Designing a nanobody against Maeo_0138

The binder in this study covered a mixed surface on Maeo_0138, a protein from Methanococcus aeolicus. Strands offered backbone hydrogen-bonding groups and nonpolar side chains, while the surrounding helices and loops added more nonpolar surface and charges of both signs.

Target sequence: MEKLSFEEGKFAVKFARINIECYLSGVHYVVDDLPPIFKKPRGVFTTLYTYPKRNLRGCIGIPEPVMPLIDALKEASISASVDDPRFPPVGRMELRDITIEISILTPPKLVEANSPADYLEKIKVGRDGLIIEYGTYRGLLLPQVPIEHNWDIGEYLANLCLKAGLPVDTWIKKKVNIYSFESQIFKELSPNGKIVEEK

Starting nanobody (VHH): QVQLVESGGGLVQAGGSLRLSCAASGSISSRHFMGWYRQAPGKQRELVAAISSLGRTYYGDFVKGRFTISRGNAKNTVYLQMNSLSVEDTAVYYCAALRMTTSDGGRSYWGQGTQVTVSS

Co-folded model of the target and the binder:
């Protein structure tokens, strides 16, 4: 799976901050020297936290790789700041008290399975995010979700089915497609401050 | 349960135009990211055009300038105006709606597709 380098991840976080600032100020942002990986389709999330309390302030993403990473990041960063229905829009001066976290998803790869049992062997809880596809039904769960809920692999797959709007046992009883991916997280330690990759 | 229904596909001569429509049934809000994707035989599904809940538009490199996406958010409908069609545009065109979601994951909705065939 193709992962971003630290410098590419740093670019994503810096871009998101400038993009939000420009949007809130009504100014067009022109990007020079776009790294090539940003032209490839990728899923992405932008998460905003208050600083220093670290309360959730917004979190919006486009989890499926349906558009170039740069465009997905543009949309996710703006939406997290002004279009998360749980929160009022971020104020222009308020951004100074916010840290930005960018989650970038690796390209999904089909999990090859001859039987449902192969999924149990090939999927690693805590590493793998999953997409299930069956006909027109499609759902996605991020890698951290089963860890947060303390799910085993069977519970993870059942909840993936539920996320797609499918009966919980569809992955056993039907011929489904399941794709795996991983997540990289890059974040500011303080507003507009040092950027690190979360291991 | 949300269903997406495409219409407007068909046979058209090169240089001609088509207008595709996609109507969402069920509870779909104006907050869904909606778009058009296409798949030709032997090729991967690719972005044609997309429109965000805030009205921002995105186009695949091959399409910019010839096609226009628009959205009737009150009706949960998206349109694709396709002009200057060529034989390379022959494909099944799919409508999709993606709920932009929080940190746990998401669900997407896809239509059955509508055939567009461009004859020389």
């Amino acid at each position: 799976m193709e992962k971003l380098s630290f410098e590419e991840g740093k670019f994503a976080v810096k871009f998101a901050r400038i993009n939000i600032e420009c949007y809130l100020s009504g100014v067009h942002y022109v990007v020079d020297d776009l790294p090539p990986i940003f032209k490839k389709p990728r899923g992405v999330f932008t998460t905003l936290y208050t600083y220093p309390k670290r309360n959730l302030r917004g979190c919006i993403g486009i989890p499926e790789p349906v558009m170039p990473l740069i465009d997905a990041l543009k949309e996710a960063s703006i939406s997290a700041s002004v279009d998360d229905p749980r929160f009022p829009p971020v104020g222009r001066m308020e951004l100074r008290d916010i840290t930005i976290e960018i989650s970038i998803l690796t390209p999904p790869k089909l999990v090859e399975a001859n039987s449902p049992a192969d999924y149990l062997e090939k999927i690693k809880v805590g590493r793998d995010g999953l997409i299930i596809e069956y006909g027109t039904y499609r759902g996605l769960l991020l890698p951290q979700v089963p860890i947060e809920h303390n799910w085993d692999i069977g519970e993870y797959l059942a909840n993936l089915c539920l996320k797609a709007g499918l009966p919980v046992d569809t992955w056993i009883k039907k011929k489904v497609n399941i794709y795996s991916f991983e997540s990289q997280i890059f974040k500011e330690l303080s507003p507009n401050g040092k950027i690190v990759e979360e291991k | 349960q949300v269903q997406l229904v495409e219409s407007g596909g068909g046979l058209v001569q090169a240089g001609g135009s088509l207008r595709l429509s996609c109507a969402a049934s069920g509870s779909i809000s104006s907050r869904h990211f909606m778009g058009w994707y296409r798949q030709a035989p032997g090729k991967q599904r690719e972005l044609v055009a997309a429109i965000s809940s805030l009205g921002r538009t995105y186009y695949g490199d091959f399409v910019k300038g010839r096609f226009t996406i628009s959205r009737g958010n009150a009706k949960n409908t998206v349109y694709l105006q396709m002009n200057s069609l060529s034989v390379e545009d022959t494909a099944v065109y799919y409508c999709a709606a993606l709920r932009m979601t929080t940190s746990d994951g998401g669900r997407s909705y896809w239509g059955q597709g509508t055939q567009v065939t461009v004859s020389s």

Every change in binding described here came from prediction, as did every structure, and none was measured. Residues are numbered sequentially along each chain, with no antibody numbering scheme. Each design was made from, and compared with, the best one so far, called the current lead. All mutations were in the binder.

1. The first design combined two CDR2 mutations, S to N at position 52 and R to S at position 56. Both old residues lay against target E75, the serine with a hydrogen bond and the arginine with a salt bridge. Weaker binding was computed for the pair, and it was dropped. N52 still bonded to E75, but S56 made no lasting contact, and binder Y58 lost its bond to E75. Removing a positive charge beside that glutamate was a plausible cost, although the mutations were not tested separately.

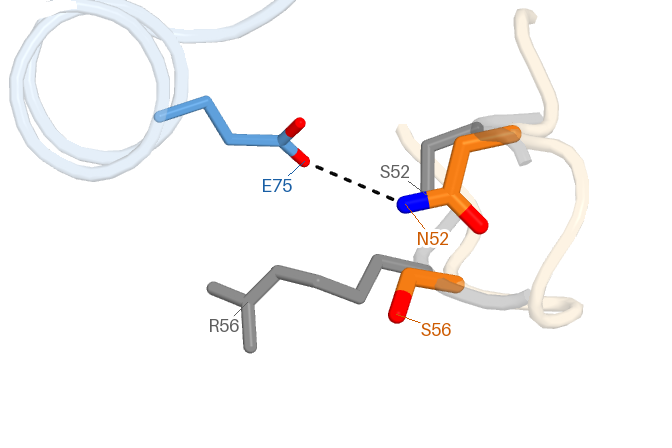
S to N at position 52 and R to S at position 56 near target E75, with the old binder overlaid on the new pose (old side chains gray, new ones orange, target residues blue). In every panel, a dashed line is a polar contact in that particular model; the discussion ignores those that don't recur across predictions.

2. S to N at position 108 altered a CDR3 residue that hydrogen-bonded to target E64 and paired with the backbone of target R138. Its predicted effect was to leave binding about as it was, so serine stayed. N108 kept the bond to E64 but lost the backbone pairing. Another small polar residue seemed an adequate substitute.

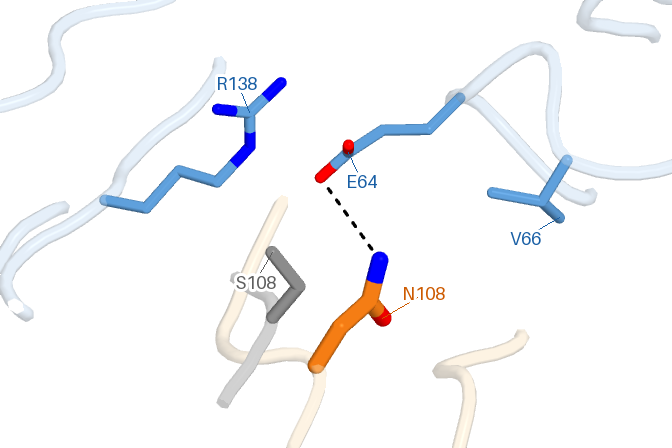
S to N at position 108, with target E64, V66 and R138.

3. L to N at position 98 put a polar group where a CDR3 leucine had rested on target V66. Of the current lead and this variant, neither was predicted to be the better binder, and leucine remained. Asparagine also touched V66, perhaps because it is close enough in shape to occupy similar space.

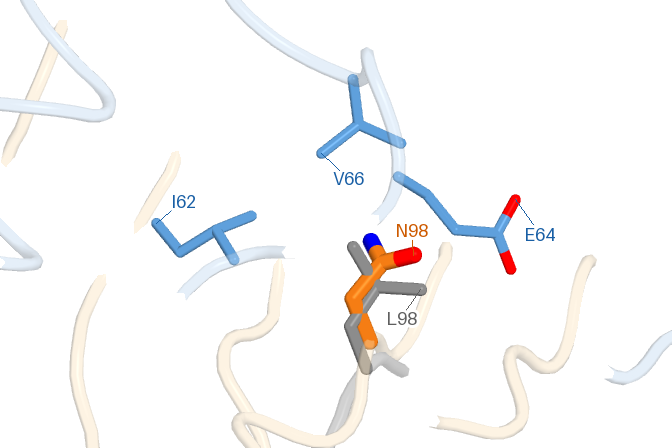
L to N at position 98, with target I62, E64 and V66.

4. G to Q at position 106 added a side chain to a CDR3 residue whose backbone paired with that of target L140. The mutation had a neutral influence on modelled binding and was not kept. Glutamine preserved the pairing, lay against target P63 and bonded to the backbone of target E64. The cost of ordering a flexible side chain may have offset these gains.

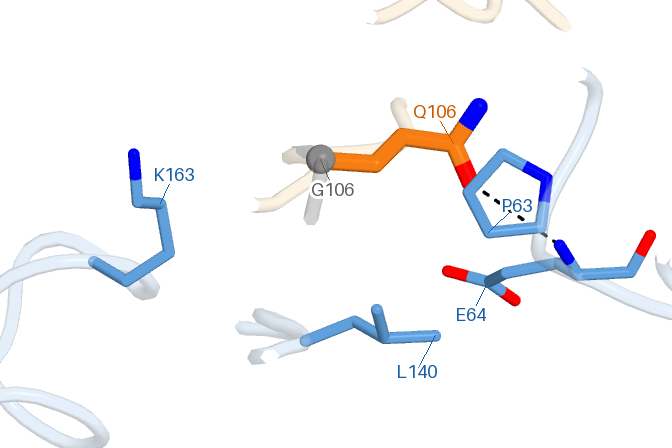
G to Q at position 106, with target P63, E64, L140 and K163.

5. S to K at position 108 replaced the serine bonded to target E64 and R138 with a long, positive residue. Far weaker binding was computed, and the lead was unchanged. The variant could not be placed reliably on the target, so its contacts offered no explanation. Lysine's length, or repulsion from R138, may have outweighed any attraction to E64.

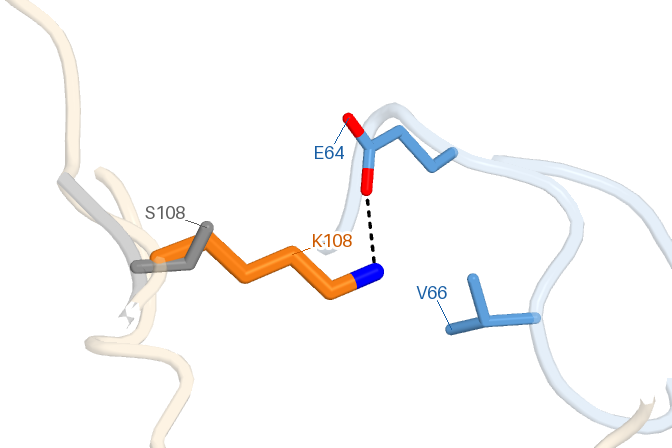
S to K at position 108, with target E64 and V66 and the old binder overlaid on the new pose.

6. T to N at position 102 changed a CDR3 residue that leaned on target R86. The mutation was predicted to strengthen binding, and this design became the current lead. N102 leaned on the same arginine. Elsewhere, binder Q1 met target Y137 and binder S52 let go of target E75. These small shifts did not clearly explain the gain.

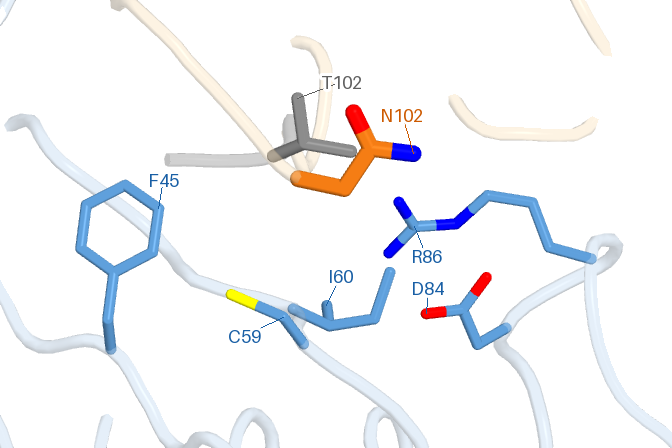
T to N at position 102, with target F45, C59, I60, D84 and R86.

7. F to Y at position 33 added a hydroxyl to a CDR1 ring that sat against target M67 and E75. Of the two designs, the current lead was by far the better predicted binder, and it was retained. No trustworthy pose emerged for the variant. Possibly the hydroxyl lacked room or a partner, since burying a polar group without a hydrogen bond is costly.

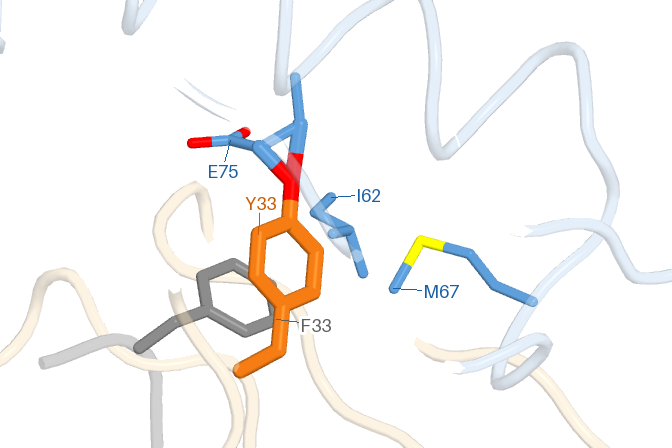
F to Y at position 33, with target I62, M67 and E75.

8. N to E at position 102 placed a negative charge on the residue touching target R86. Its influence on predicted binding was neutral, and asparagine stayed. The glutamate formed a salt bridge with target K163 in place of the R86 contact, while binder Y37 and L98 lost contacts with target V66. Gains and losses may have cancelled.

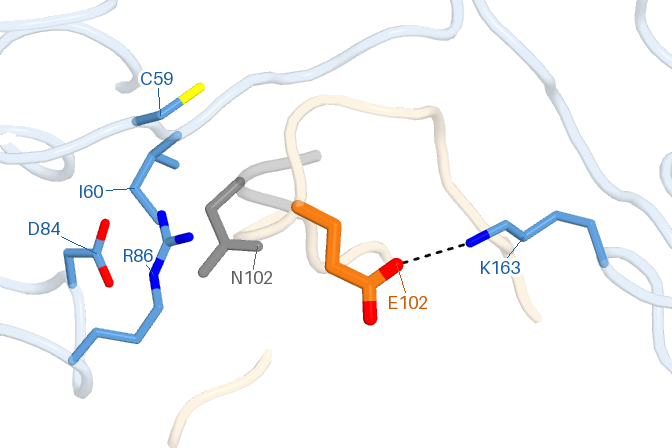
N to E at position 102, with target C59, I60, D84, R86 and K163.

9. S to V at position 103 changed a CDR3 serine that only grazed target F45 and L142. Computed binding was essentially unaltered, so the lead stood. Valine also came near target C59, Q144 and V145, but all its contacts were faint, and it probably buried too little surface to matter.

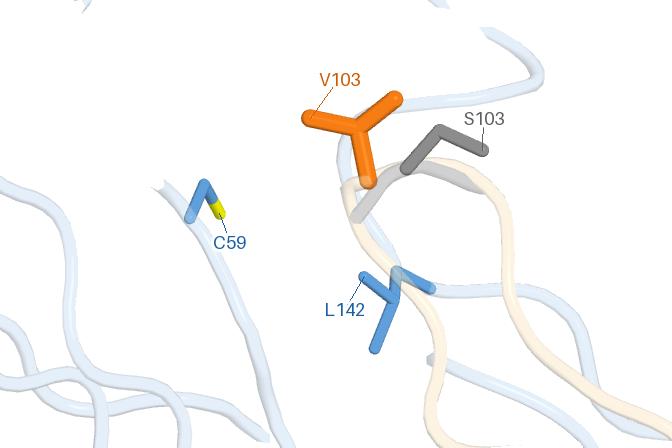
S to V at position 103, with target C59 and L142.

10. G to F at position 106 introduced a ring at the glycine paired with target L140. The predicted effect was to weaken binding, and glycine was kept. Phenylalanine held the pairing and pressed against target F45, P63 and L140, but the binder shifted, and its Y37 lost a bond to the backbone of target V66. Making room for the ring apparently disturbed the fit elsewhere.

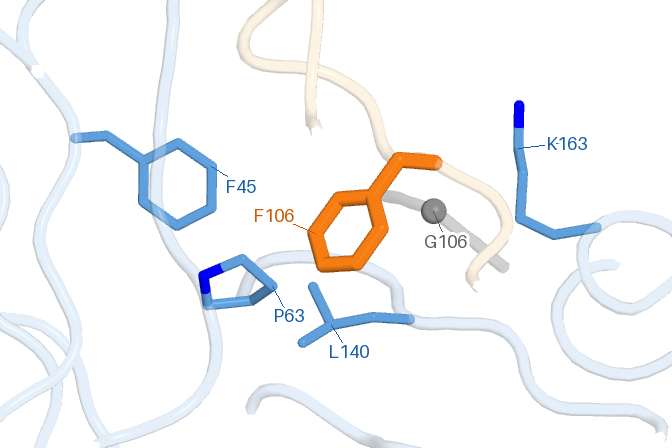
G to F at position 106, with target F45, P63, L140 and K163.

11. S to W at position 108 put tryptophan in place of the serine bonded to target E64 and R138. The better binder in the prediction was the current lead, which stayed. W108 preserved those bonds and spread over target P63, E64, R138, G139 and L140, but binder Y37 and L98 lost contacts with target V66. Together with the asparagine and lysine results, this suggested that the position suited small residues.

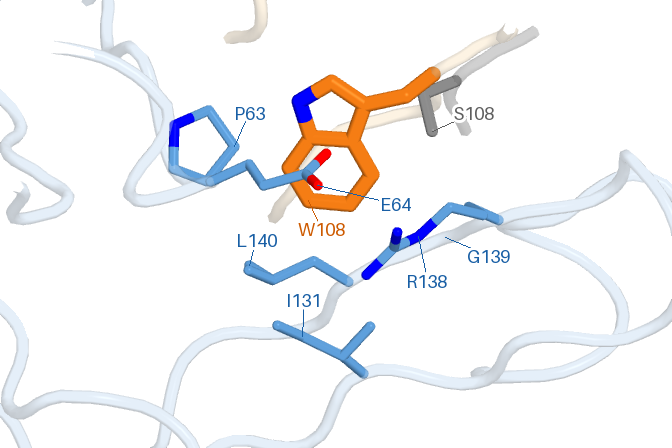
S to W at position 108, with target P63, E64, I131, R138, G139 and L140.

12. L to F at position 98 enlarged a leucine that, in the current lead, touched target E64 and V66. The mutation favored predicted binding and was carried forward. F98 rested on V66 and gained no new partner, so the contacts alone did not explain the result. A broad ring may have covered the nonpolar valine better than leucine or asparagine had.

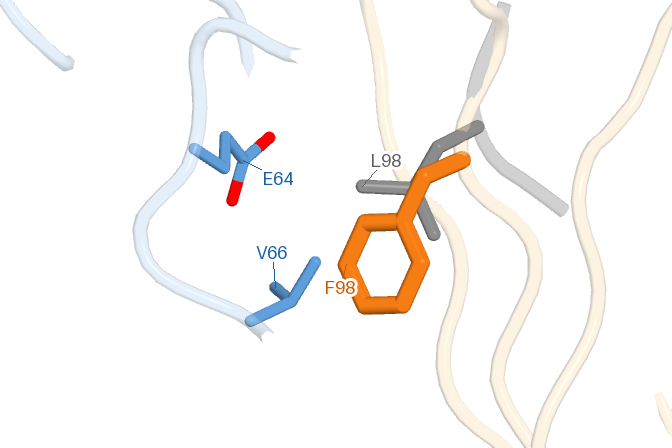
L to F at position 98, with target E64 and V66.

13. M to H at position 100 replaced a CDR3 methionine nestled against target I60, I62 and E75. Weaker binding was computed, and methionine stayed. Histidine touched both isoleucines and paired with the backbone of target G61, but no longer reached E75. Binder T101 lost its own pairing with G61, and binder N102 left target R86. The shorter, stiffer side chain seemed to have rearranged this stretch of the loop.

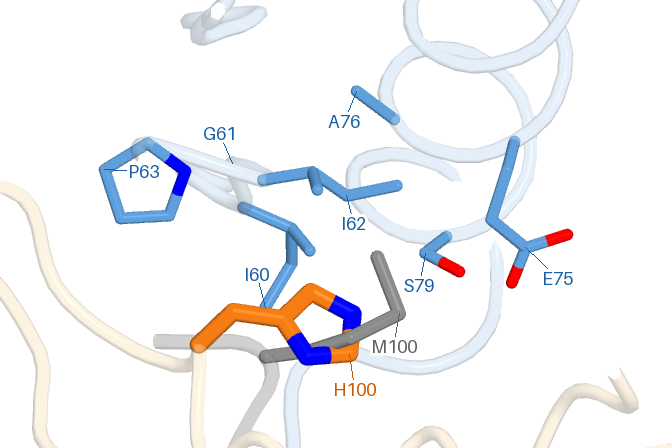
M to H at position 100, with target I60, G61, I62, P63, E75, A76 and S79.

14. S to P at position 103 constrained the backbone at a serine that just brushed target L142. This was predicted to leave binding as it was, and it was not adopted. Proline settled against target F45 and C59, and its backbone bonded to target Q144. Its binder neighbours T101, N102 and D104 each gave up some packing, which may have balanced the gain.

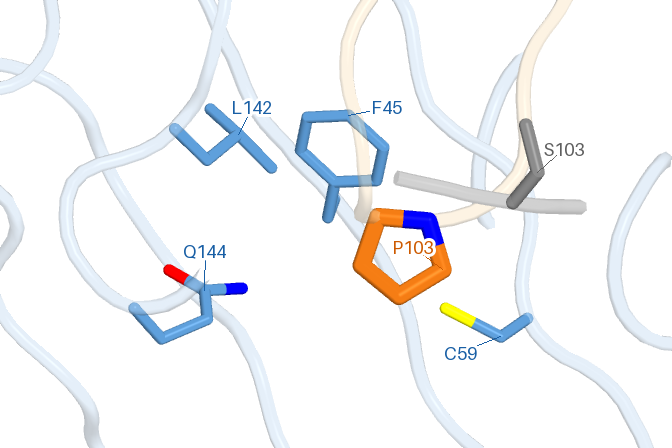
S to P at position 103, with target F45, C59, L142 and Q144 and the old binder overlaid on the new pose.

15. L to G at position 54, in CDR2, came together with R to Q at position 107, in CDR3. The leucine had lain against target D83, while the arginine had touched target A164 and bonded to the backbone of target K163. The variant was the better predicted binder and became the current lead. G54 hardly reached D83, and Q107 stayed on A164, now bonding to its backbone. Binder S52 and R56 gained bonds to target E75 and Y23, respectively. Removing a greasy group beside an aspartate, or a positive charge beside a lysine, could have helped, but neither mutation could be credited alone.

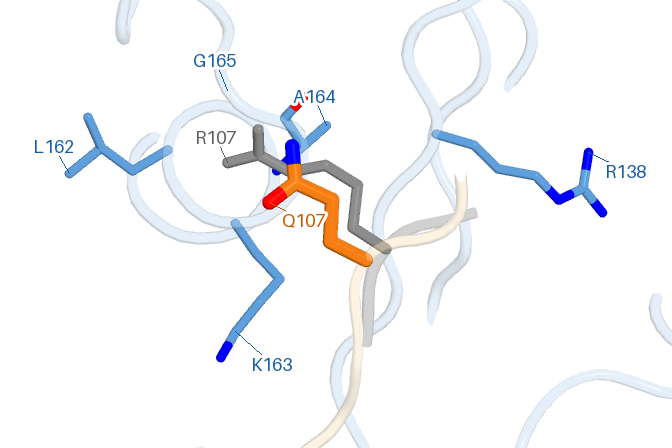
R to Q at position 107, with target R138, L162, K163, A164 and G165.

16. M to K at position 100 brought a charge to the residue lying on target I60, I62 and E75. It had a neutral influence on modelled binding, and methionine was retained. Lysine left the isoleucines, formed a salt bridge with E75 and bonded to target S79. Polar contacts apparently made up for nonpolar ones, and unlike histidine, both long, flexible residues reached E75.

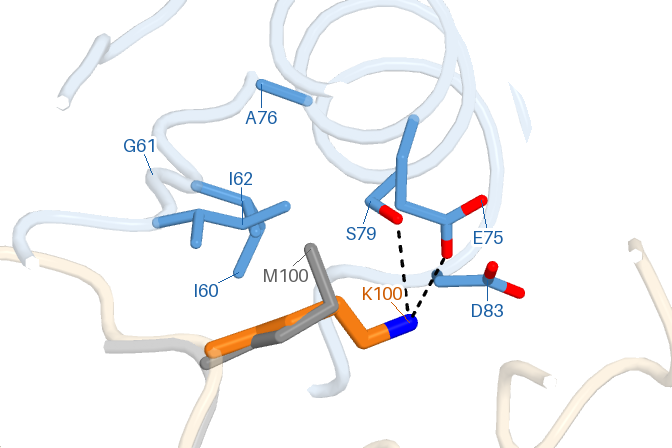
M to K at position 100, with target I60, G61, I62, E75, A76, S79 and D83.

17. N to T at position 102 was paired with S to R at position 103. The asparagine had touched target R86, and the serine's backbone had bonded to target Q144. Slightly weaker binding was computed, so the lead stood. T102 stayed on R86, while R103 met target C59 and formed a salt bridge with target E148. Undoing the earlier gain at position 102 might account for the decline, but the arginine's share was unknown.

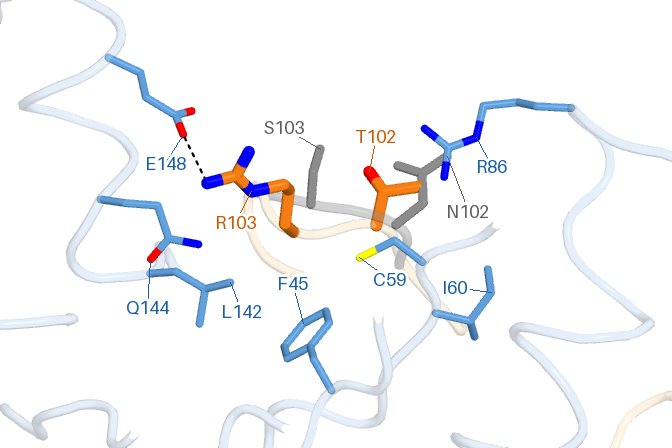
N to T at position 102 and S to R at position 103, with target F45, C59, I60, R86, L142, Q144 and E148.

18. G to Y at position 106 replaced the glycine whose backbone paired with target L140. The mutation was predicted to weaken binding and was set aside. Tyrosine lay across target P63, E64, R138 and L140 and bonded to E64, but the pairing with L140 disappeared, as did that of binder T101 with target G61. As with phenylalanine, a rigid ring seemed harder to accommodate than flexible glutamine.

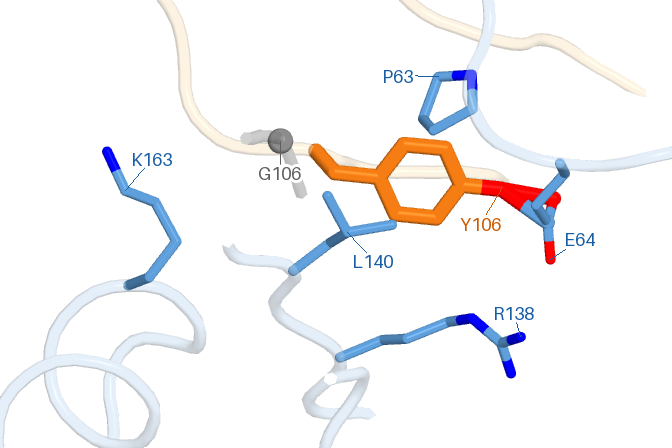
G to Y at position 106, with target P63, E64, R138, L140 and K163.

The best design overall was design 15, which carried L to G at position 54, L to F at position 98, T to N at position 102 and R to Q at position 107. It was predicted to bind far better than the starting nanobody, with moderate confidence in the modelled interface.

Final sequence: QVQLVESGGGLVQAGGSLRLSCAASGSISSRHFMGWYRQAPGKQRELVAAISSGGRTYYGDFVKGRFTISRGNAKNTVYLQMNSLSVEDTAVYYCAAFRMTNSDGGQSYWGQGTQVTVSS

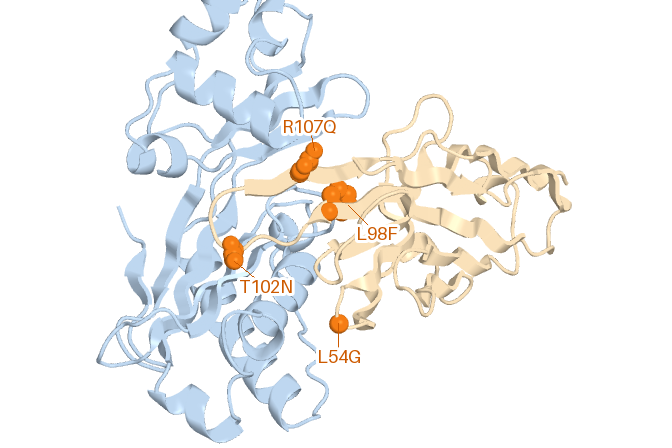
The final complex, with the target pale blue, the binder pale orange and the side chains that differ from the start as orange spheres.

The predictions favored a binder whose CDR3 paired backbone to backbone with the target, through binder T101, D104, G106 and S108 on target G61, L142, L140 and R138, respectively. Binder D104 also formed a salt bridge with target K163. The nonpolar target residues V66 and M67 were covered by binder F33, Y37, L47, Y58 and F98, and phenylalanine was the best residue tried at both 33 and 98. Target E75 was held by the hydroxyls of binder S52 and Y58 and the positive charge of binder R56, which also reached target D83.

Elsewhere in the binder, the predictions favored a long, flexible residue at 100, asparagine or glutamate at 102, glycine or glutamine at 106, a small polar residue at 108, and G54 together with Q107. Position 103 tolerated serine, valine and proline. They disfavored tyrosine at 33, histidine at 100, aromatic rings at 106, large residues at 108, and the combination of N52 with S56. Bulky side chains at 106 and 108 could touch more of the target and still lower predicted binding, so preserving the fit of the loop appeared to matter more than adding contacts.